Biochemist: This site on a bacterial citrate lyase acyl carrier protein sets a strand with exposed backbone groups beside a helix bearing both positive and negative charges. A nanobody has to satisfy those polar groups while covering the nonpolar surface between them.

The target is: MELKKTAVAGTMESSDIMVTVEPRESGGIVLELTSSVMKQYGRRIERVIRETAAELGVEHALICAVDKGALDCTVRARVSAAIFRAAERENITWEVGK

The starting nanobody is: QVQLVESGGGLVQAGGSLRLACIASGRTSSLLSTAWFRQAPGKEREFVAAINLRGGSTYYGESVKGRFTISRDNAKNTVYLQMNRLKPEDTAVYFCAASRTLWNIMDEPEFYDFWGQGTQVTVSS

Predicted structure:
């Protein structure tokens, strides 16, 4: 999936994750992650973010995420929404549900 | 895959200096942070210093702040630890570690993806 602009999804509220996706030409997925539950769930959140981006065919991007205790399904939803917005495409919910 | 190799360890008198180097090879463009940890016999691994490879911010453990300096040479894919005013308490195996993610916690070993084999630093009295 080709990313065309920087886009954001989610909020800084409890149980949410705010995800910013910025297109890059090279360097793979660069992830900056802040989480209120980093010690307990940081690796899991990282894995979900990287898996979601890969499933949507994103090769190069800067992803900045600020997590306030989001469930995995919320993480997937926000990453997917930010990616679709960055690609200037409509969100397709069956792809998120996988 | 990234491999990390430490160098510069050895025997030094108290009050002396050493410079450790951590040389990264492989897919090094994916690295966002590099850190030094140390482990003395019978003790848990202790955070020494870390550097953010994007912004250059540095972080230090309290026991080494003011004596050690972490720095980088991106062109050589190398991170250095300059250790000054060494004390016998600094005797340990020093490990280089690196991560593909920039975390808001820099001092926990579990957040580093790649580790070197370690280099011995011995400070005699």
């Amino acid at each position: 999936m080709e990313l065309k602009k920087t886009a954001v999804a989610g909020t800084m509220e409890s149980s949410d994750i705010m995800v910013t996706v910025e297109p890059r030409e090279s360097g793979g997925i660069v992830l900056e992650l802040t989480s209120s539950v980093m010690k307990q769930y940081g690796r899991r959140i990282e894995r979900v973010i990287r898996e979601t981006a890969a499933e949507l065919g994103v090769e190069h991007a800067l992803i900045c995420a600020v997590d306030k205790g989001a469930l995995d399904c919320t993480v997937r939803a926000r990453v997917s929404a930010a990616i679709f917005r960055a690609a200037e495409r409509e969100n397709i919910t069956w792809e998120v549900g996988k | 895959q990234v491999q990390l190799v430490e160098s510069g360890g050895g025997l030094v008198q108290a009050g002396g200096s050493l410079r450790l180097a951590c040389i990264a090879s492989g897919r090094t463009s994916s690295l966002l942070s590099t850190a030094w940890f140390r482990q003395a016999p019978g003790k848990e691994r202790e955070f020494v210093a870390a550097i953010n490879l994007r912004g250059g911010s540095t972080y230090y453990g309290e026991s080494v702040k003011g004596r050690f300096t972490i720095s980088r040479d991106n062109a050589k894919n190398t991170v250095y630890l300059q250790m000054n005013r060494l004390k016998p308490e600094d005797t340990a195996v020093y490990f280089c570690a690196a991560s593909r993610t920039l975390w808001n916690i820099m001092d926990e070993p579990e957040f580093y993806d790649f580790w070197g084999q370690g280099t011995q630093v011995t400070v005699s009295s």

Structural biologist: Numbering runs sequentially along each chain, without an antibody scheme, and every replacement is in the nanobody. All structures, gains, losses and neutral effects here are computational estimates, not measurements.

Biochemist: In CDR3, Arg100 hydrogen-bonds through its backbone to target Arg50, with their positive charges close, and Ile105 rests on target Met38 and Lys39. Is a candidate combining p.Arg100Gly and p.Ile105Asp likely to gain or lose affinity?

Structural biologist: It is predicted to gain, and becomes the parent sequence. Gly100 keeps the Arg50 bond and adds a backbone bond to target Leu31, while Asp105 only grazes its neighbours and binder Phe111 leaves Lys39. Relieved repulsion may help, but neither replacement can take sole credit.

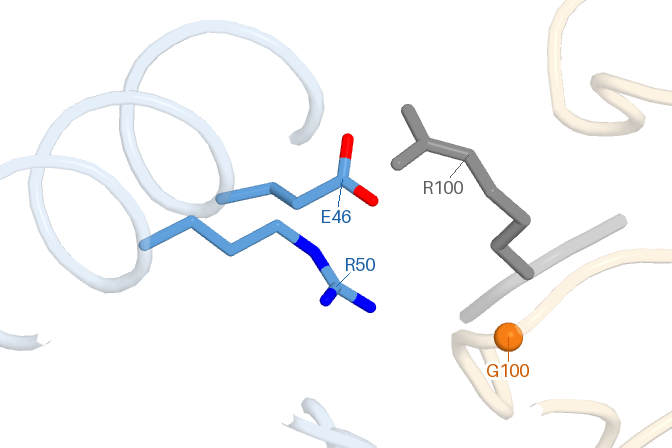
The p.Arg100Gly replacement near target Glu46 and Arg50, with old side chains gray, new ones orange and target residues blue. Dashes in these pictures mark polar contacts in a single prediction; the text counts only contacts that most of the models share.

Biochemist: Gly100 now bonds to both target Leu31 and Arg50. Does p.Gly100Gln tend to improve or spoil binding?

Structural biologist: It tends to spoil it in the predictions. Only the Arg50 bond survives, perhaps because a side chain restricts the backbone's approach to the strand.

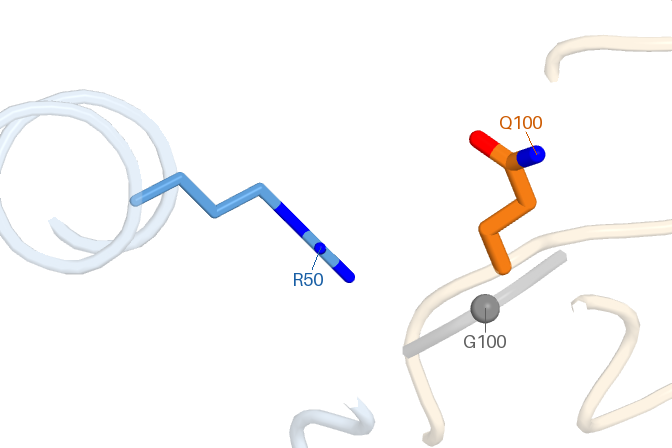
The p.Gly100Gln replacement beside target Arg50.

Biochemist: Binder Leu32, in CDR1, lies against target Val30 and Leu31. Is p.Leu32Asp affinity-enhancing, affinity-reducing or neutral?

Structural biologist: Affinity-reducing, as modelled. Aspartate still meets Val30 but trades Leu31 for target Glu32, which probably repels it.

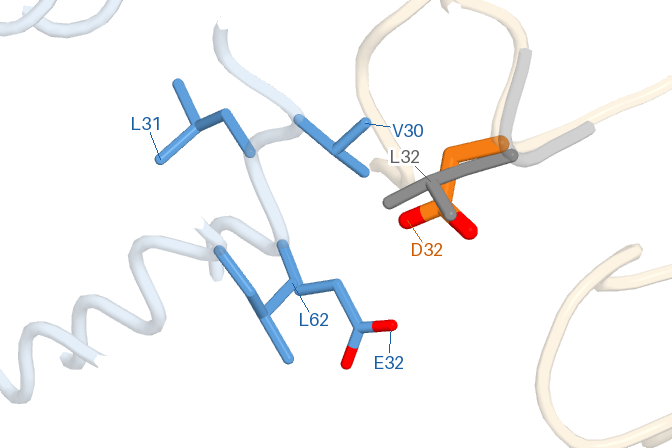
The p.Leu32Asp replacement with target Val30, Leu31, Glu32 and Leu62.

Biochemist: Return to Gly100 and its bonds to target Leu31 and Arg50. Would p.Gly100Asp gain or lose affinity?

Structural biologist: A loss is expected. Aspartate forms a salt bridge with Arg50, but sits near negative target Glu46 and gives up the Leu31 bond. Arginine and glutamine also lack that bond, suggesting that it needs glycine's flexibility.

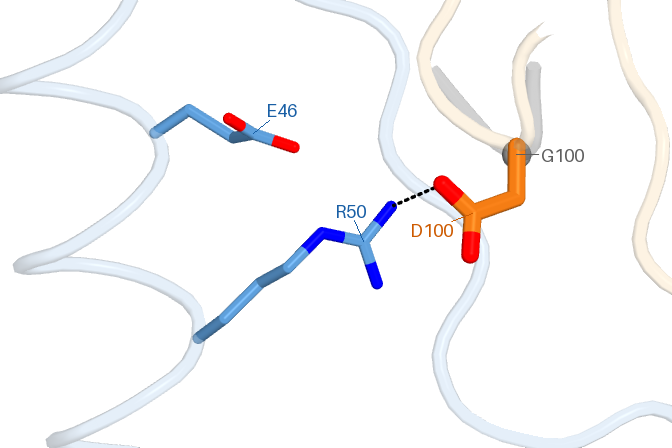
The p.Gly100Asp replacement with target Glu46 and Arg50.

Biochemist: Ser30 in CDR1 only brushes target Gly27 and Val30. Does p.Ser30Phe improve or spoil binding?

Structural biologist: It spoils predicted binding. The ring settles against target Arg50 instead, and its bulk may keep CDR1 from the Gly27 loop.

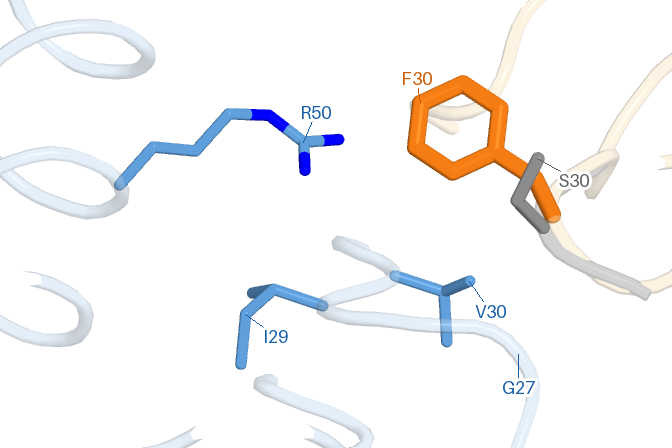
The p.Ser30Phe replacement with target Gly27, Ile29, Val30 and Arg50.

Biochemist: Binder Leu32 still covers target Val30 and Leu31. How would you categorise p.Leu32Ala?

Structural biologist: Strongly affinity-enhancing in the model, so this is the new parent sequence. Alanine hardly reaches either residue, but binder Ser29 now rests on target Gly27, and binder Ser30 bonds to it backbone to backbone. A smaller side chain apparently lets CDR1 settle closer.

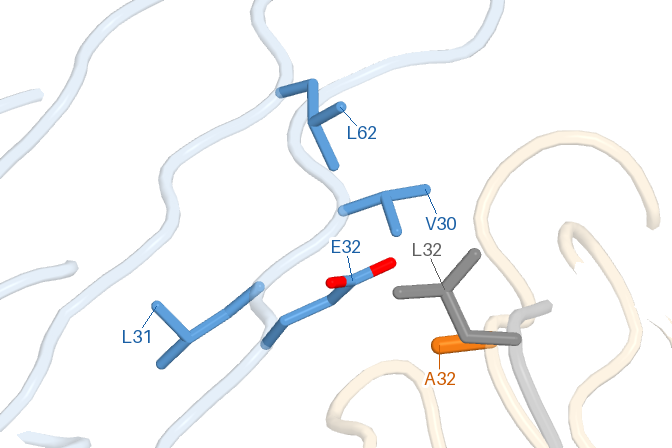
The p.Leu32Ala replacement with target Val30, Leu31, Glu32 and Leu62.

Biochemist: Asp113 in CDR3 forms a salt bridge with target Arg43, while lying near the like charge of Glu46. Is p.Asp113Gln likely to gain or lose affinity?

Structural biologist: It is predicted to lose a great deal. Glutamine just skims Glu46, and the bridge is gone. Binder Glu110 also loses its backbone bond to Arg43, and Ser29 leaves target Gly27. The attraction evidently outweighs the repulsion.

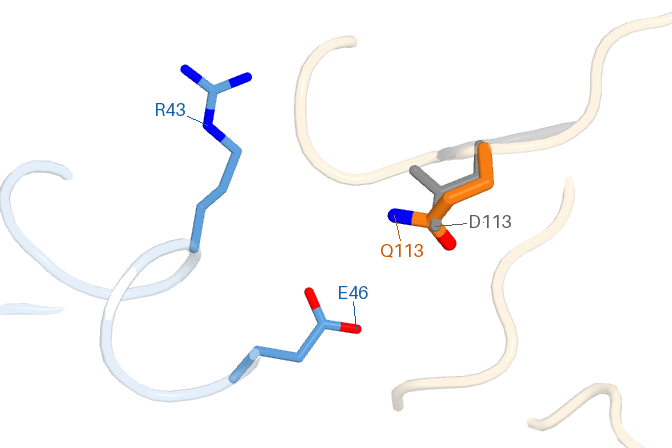
The p.Asp113Gln replacement with target Arg43 and Glu46.

Biochemist: Phe111 in CDR3 leans on Met38 and Arg43 of the target helix. Does p.Phe111Asn help or harm binding?

Structural biologist: The prediction is that it harms it. Asparagine retains only a glancing contact with Arg43, and is probably too small and polar to cover the methionine.

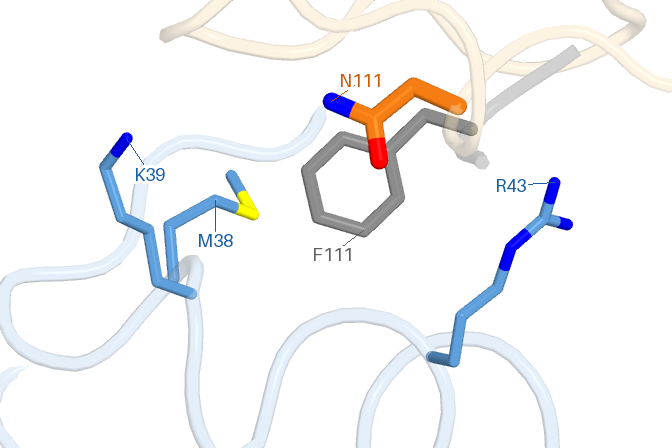
The p.Phe111Asn replacement with target Met38, Lys39 and Arg43.

Biochemist: Asn104 in CDR3 pairs its backbone with target Leu33, touches Thr34 and Met38, and hydrogen-bonds to the Ser35 backbone. Which category fits p.Asn104Lys?

Structural biologist: Affinity-reducing, by computation. Lysine keeps Leu33 and Thr34 but loses Met38 and Ser35, presumably because it cannot mimic the compact amide.

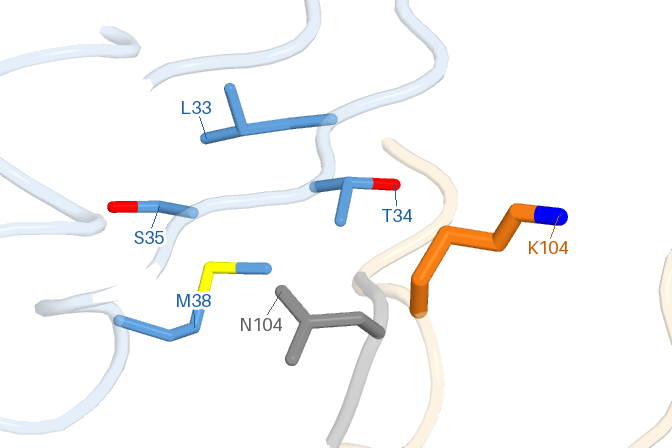
The p.Asn104Lys replacement with target Leu33, Thr34, Ser35 and Met38.

Biochemist: Starting from those same Asn104 contacts, would p.Asn104Ser gain or lose affinity?

Structural biologist: It is expected to lose. The same two contacts vanish, along with bonds from binder Ser29, Ser30 and Gly100 to target Arg24, Gly27 and Leu31, respectively. Asparagine seems to have the appropriate reach, with serine too short and lysine too long.

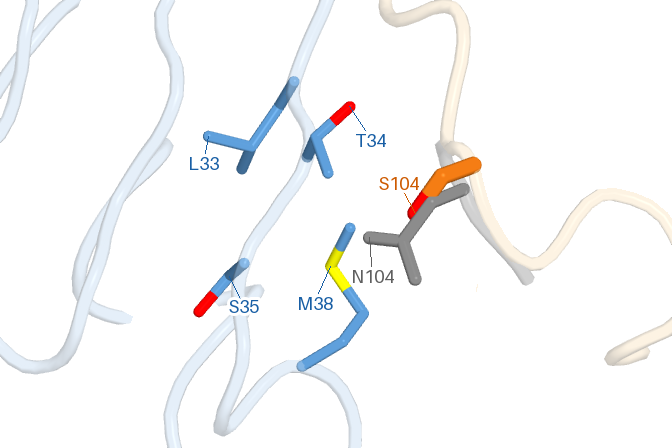
The p.Asn104Ser replacement with target Leu33, Thr34, Ser35 and Met38.

Biochemist: Asn52 in CDR2 has no consistent contact with the target. Does p.Asn52Arg improve or spoil binding?

Structural biologist: It improves modelled binding and joins the parent sequence. Arginine forms a salt bridge with target Glu32, which binder Arg54 also engages. Its length and charge probably put an idle position to use.

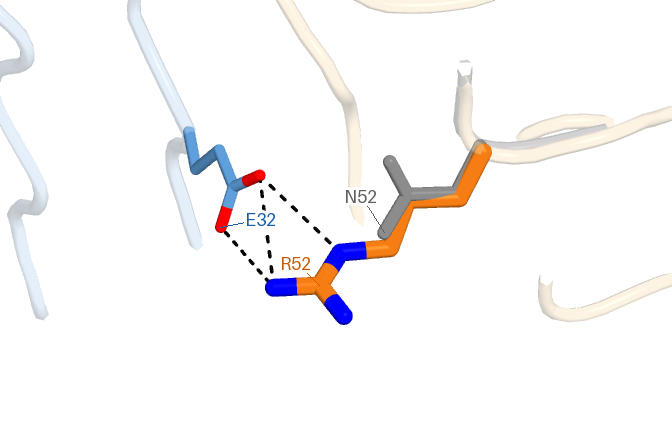
The p.Asn52Arg replacement beside target Glu32.

Biochemist: Binder Ser30 now has its backbone bond to target Gly27. How do you classify p.Ser30Ile?

Structural biologist: As reducing predicted affinity. The bond gives way to faint contacts along target Gly27 to Val30. Like phenylalanine, isoleucine may be too bulky beside this loop.

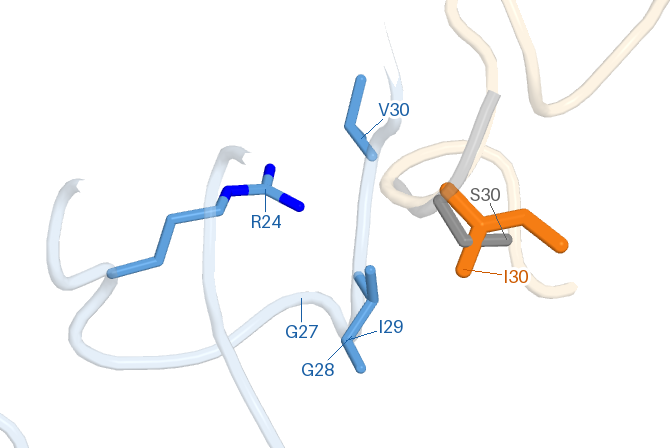
The p.Ser30Ile replacement with target Arg24, Gly27, Gly28, Ile29 and Val30.

Biochemist: Binder Ala32 makes only light contact with target Val30 and Leu31. Is p.Ala32Ile likely to gain or lose affinity?

Structural biologist: A large loss is predicted. Isoleucine presses on target Val30 and Glu32, while binder Ser30 loses its Gly27 bond and binder Arg54 leaves target Leu62. Bulk here seems to prop the neighbouring residues away.

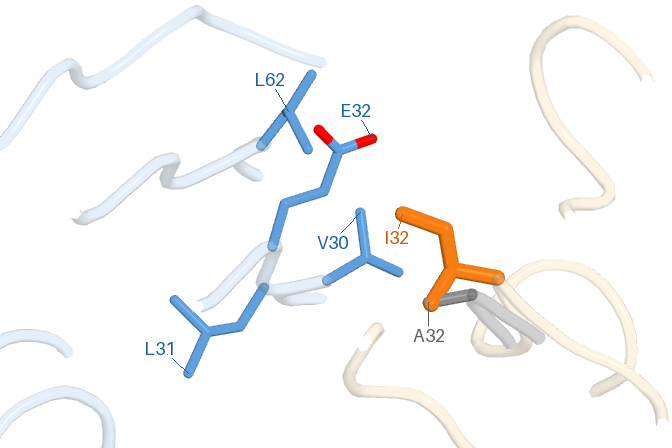
The p.Ala32Ile replacement with target Val30, Leu31, Glu32 and Leu62.

Biochemist: Binder Arg52 bridges to target Glu32, and Tyr112 in CDR3 grazes target Arg43. Does a candidate with p.Arg52Trp and p.Tyr112Phe improve or spoil binding?

Structural biologist: It spoils it badly in the model. Trp52 finds no stable partner, and Phe112 still grazes Arg43. Binder Asp105 gains contact with target Lys39, but CDR1 loses its bonds to target Arg24 and Gly27. The missing salt bridge is a plausible cause, though the two effects cannot be separated.

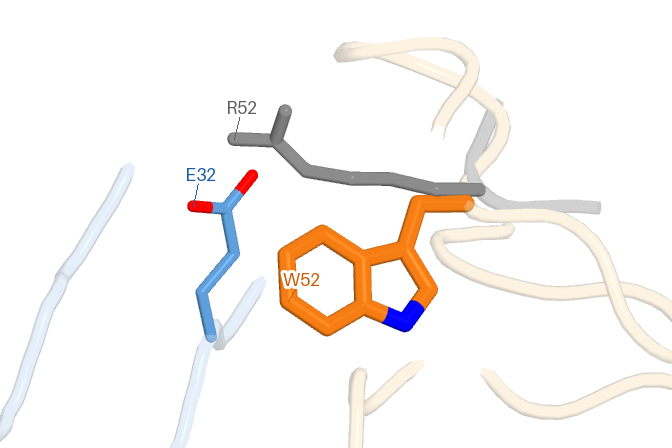
The p.Arg52Trp replacement near target Glu32.

Biochemist: Leu102 in CDR3 pairs its backbone with target Leu31 and Leu33 and lies against Glu32. Is p.Leu102Ile enhancing, reducing or neutral?

Structural biologist: Sharply reducing for computed affinity, although its own contacts persist. Binder Arg54 loses target Glu32 and Leu62, and binder Asp105 loses target Met38. Branching nearer the backbone may displace them, but the local contacts do not explain the drop.

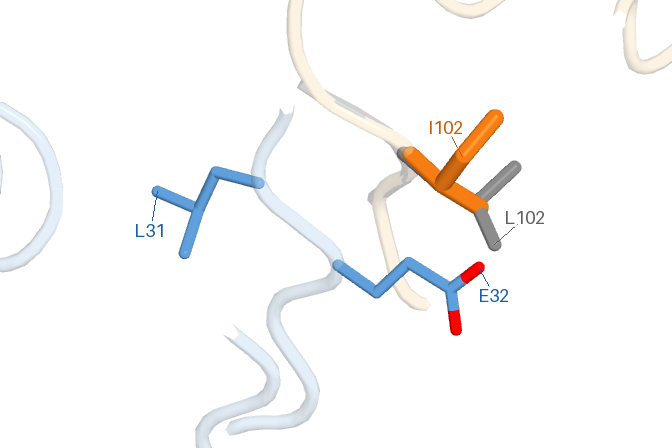
The p.Leu102Ile replacement with target Leu31 and Glu32.

Biochemist: Binder Tyr112 has just that marginal contact with target Arg43. Would p.Tyr112Ile gain or lose affinity?

Structural biologist: Likely neither; predicted affinity holds, and the parent sequence keeps tyrosine. Isoleucine likewise skims Arg43, so the position looks peripheral. Binder Phe111 adds contacts with target Lys39, Gly42 and Arg43, without evident benefit.

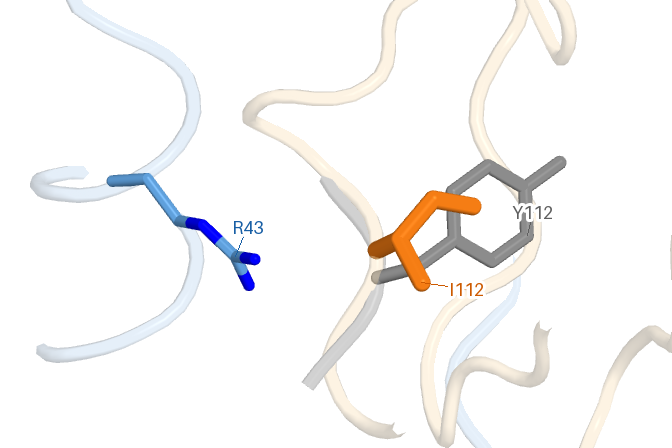
The p.Tyr112Ile replacement beside target Arg43.

Biochemist: Binder Phe111 covers target Met38 and Arg43. Does p.Phe111Ile improve or spoil binding?

Structural biologist: It is predicted to spoil it severely. Isoleucine makes a backbone bond to Arg43 but loses the packing, and binder Asp105 also leaves Met38. Together with asparagine, this suggests that the ring's broad shape matters beyond hydrophobicity.

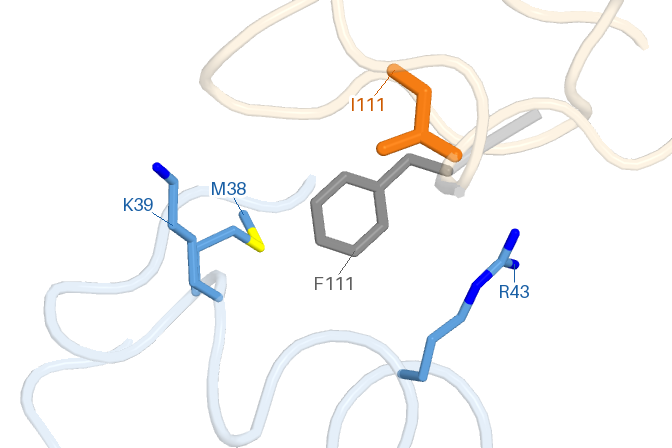
The p.Phe111Ile replacement with target Met38, Lys39 and Arg43.

Biochemist: Which candidate comes out best overall?

Structural biologist: The one carrying p.Leu32Ala, p.Asn52Arg, p.Arg100Gly and p.Ile105Asp. It is predicted to bind far better than the start, with a confidently modelled interface.

Its sequence is: QVQLVESGGGLVQAGGSLRLACIASGRTSSLASTAWFRQAPGKEREFVAAIRLRGGSTYYGESVKGRFTISRDNAKNTVYLQMNRLKPEDTAVYFCAASGTLWNDMDEPEFYDFWGQGTQVTVSS

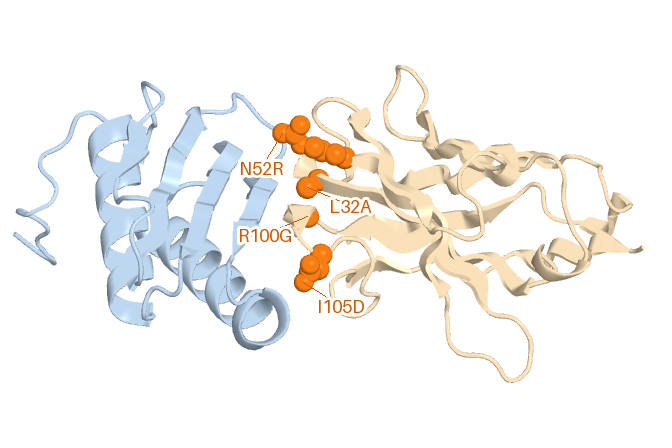
The whole final complex, with the target pale blue, the binder pale orange and the changed side chains as orange spheres.

Biochemist: What does this target want from a binder?

Structural biologist: The predictions favor a CDR3 that pairs its backbone with the target strand through Gly100, Leu102 and Asn104, whose amide also reaches target Ser35. Phe111 supplies a broad ring against the helix. Thr101, Trp103 and Glu108 also contact that helix, though their alternatives are untested. Charges should complement the target, with binder Arg52 and Arg54 at its Glu32, and binder Asp113 at its Arg43. CDR1 does best with small residues, Ser30 and Ala32.

On the binder, the predictions argue against bulk at 30 or 32, an acid at 32, a side chain at 100, isoleucine at 102, and giving up the amide at 104, the ring at 111 or the charge at 113. A new local contact seldom seems to repay the loss of established ones nearby.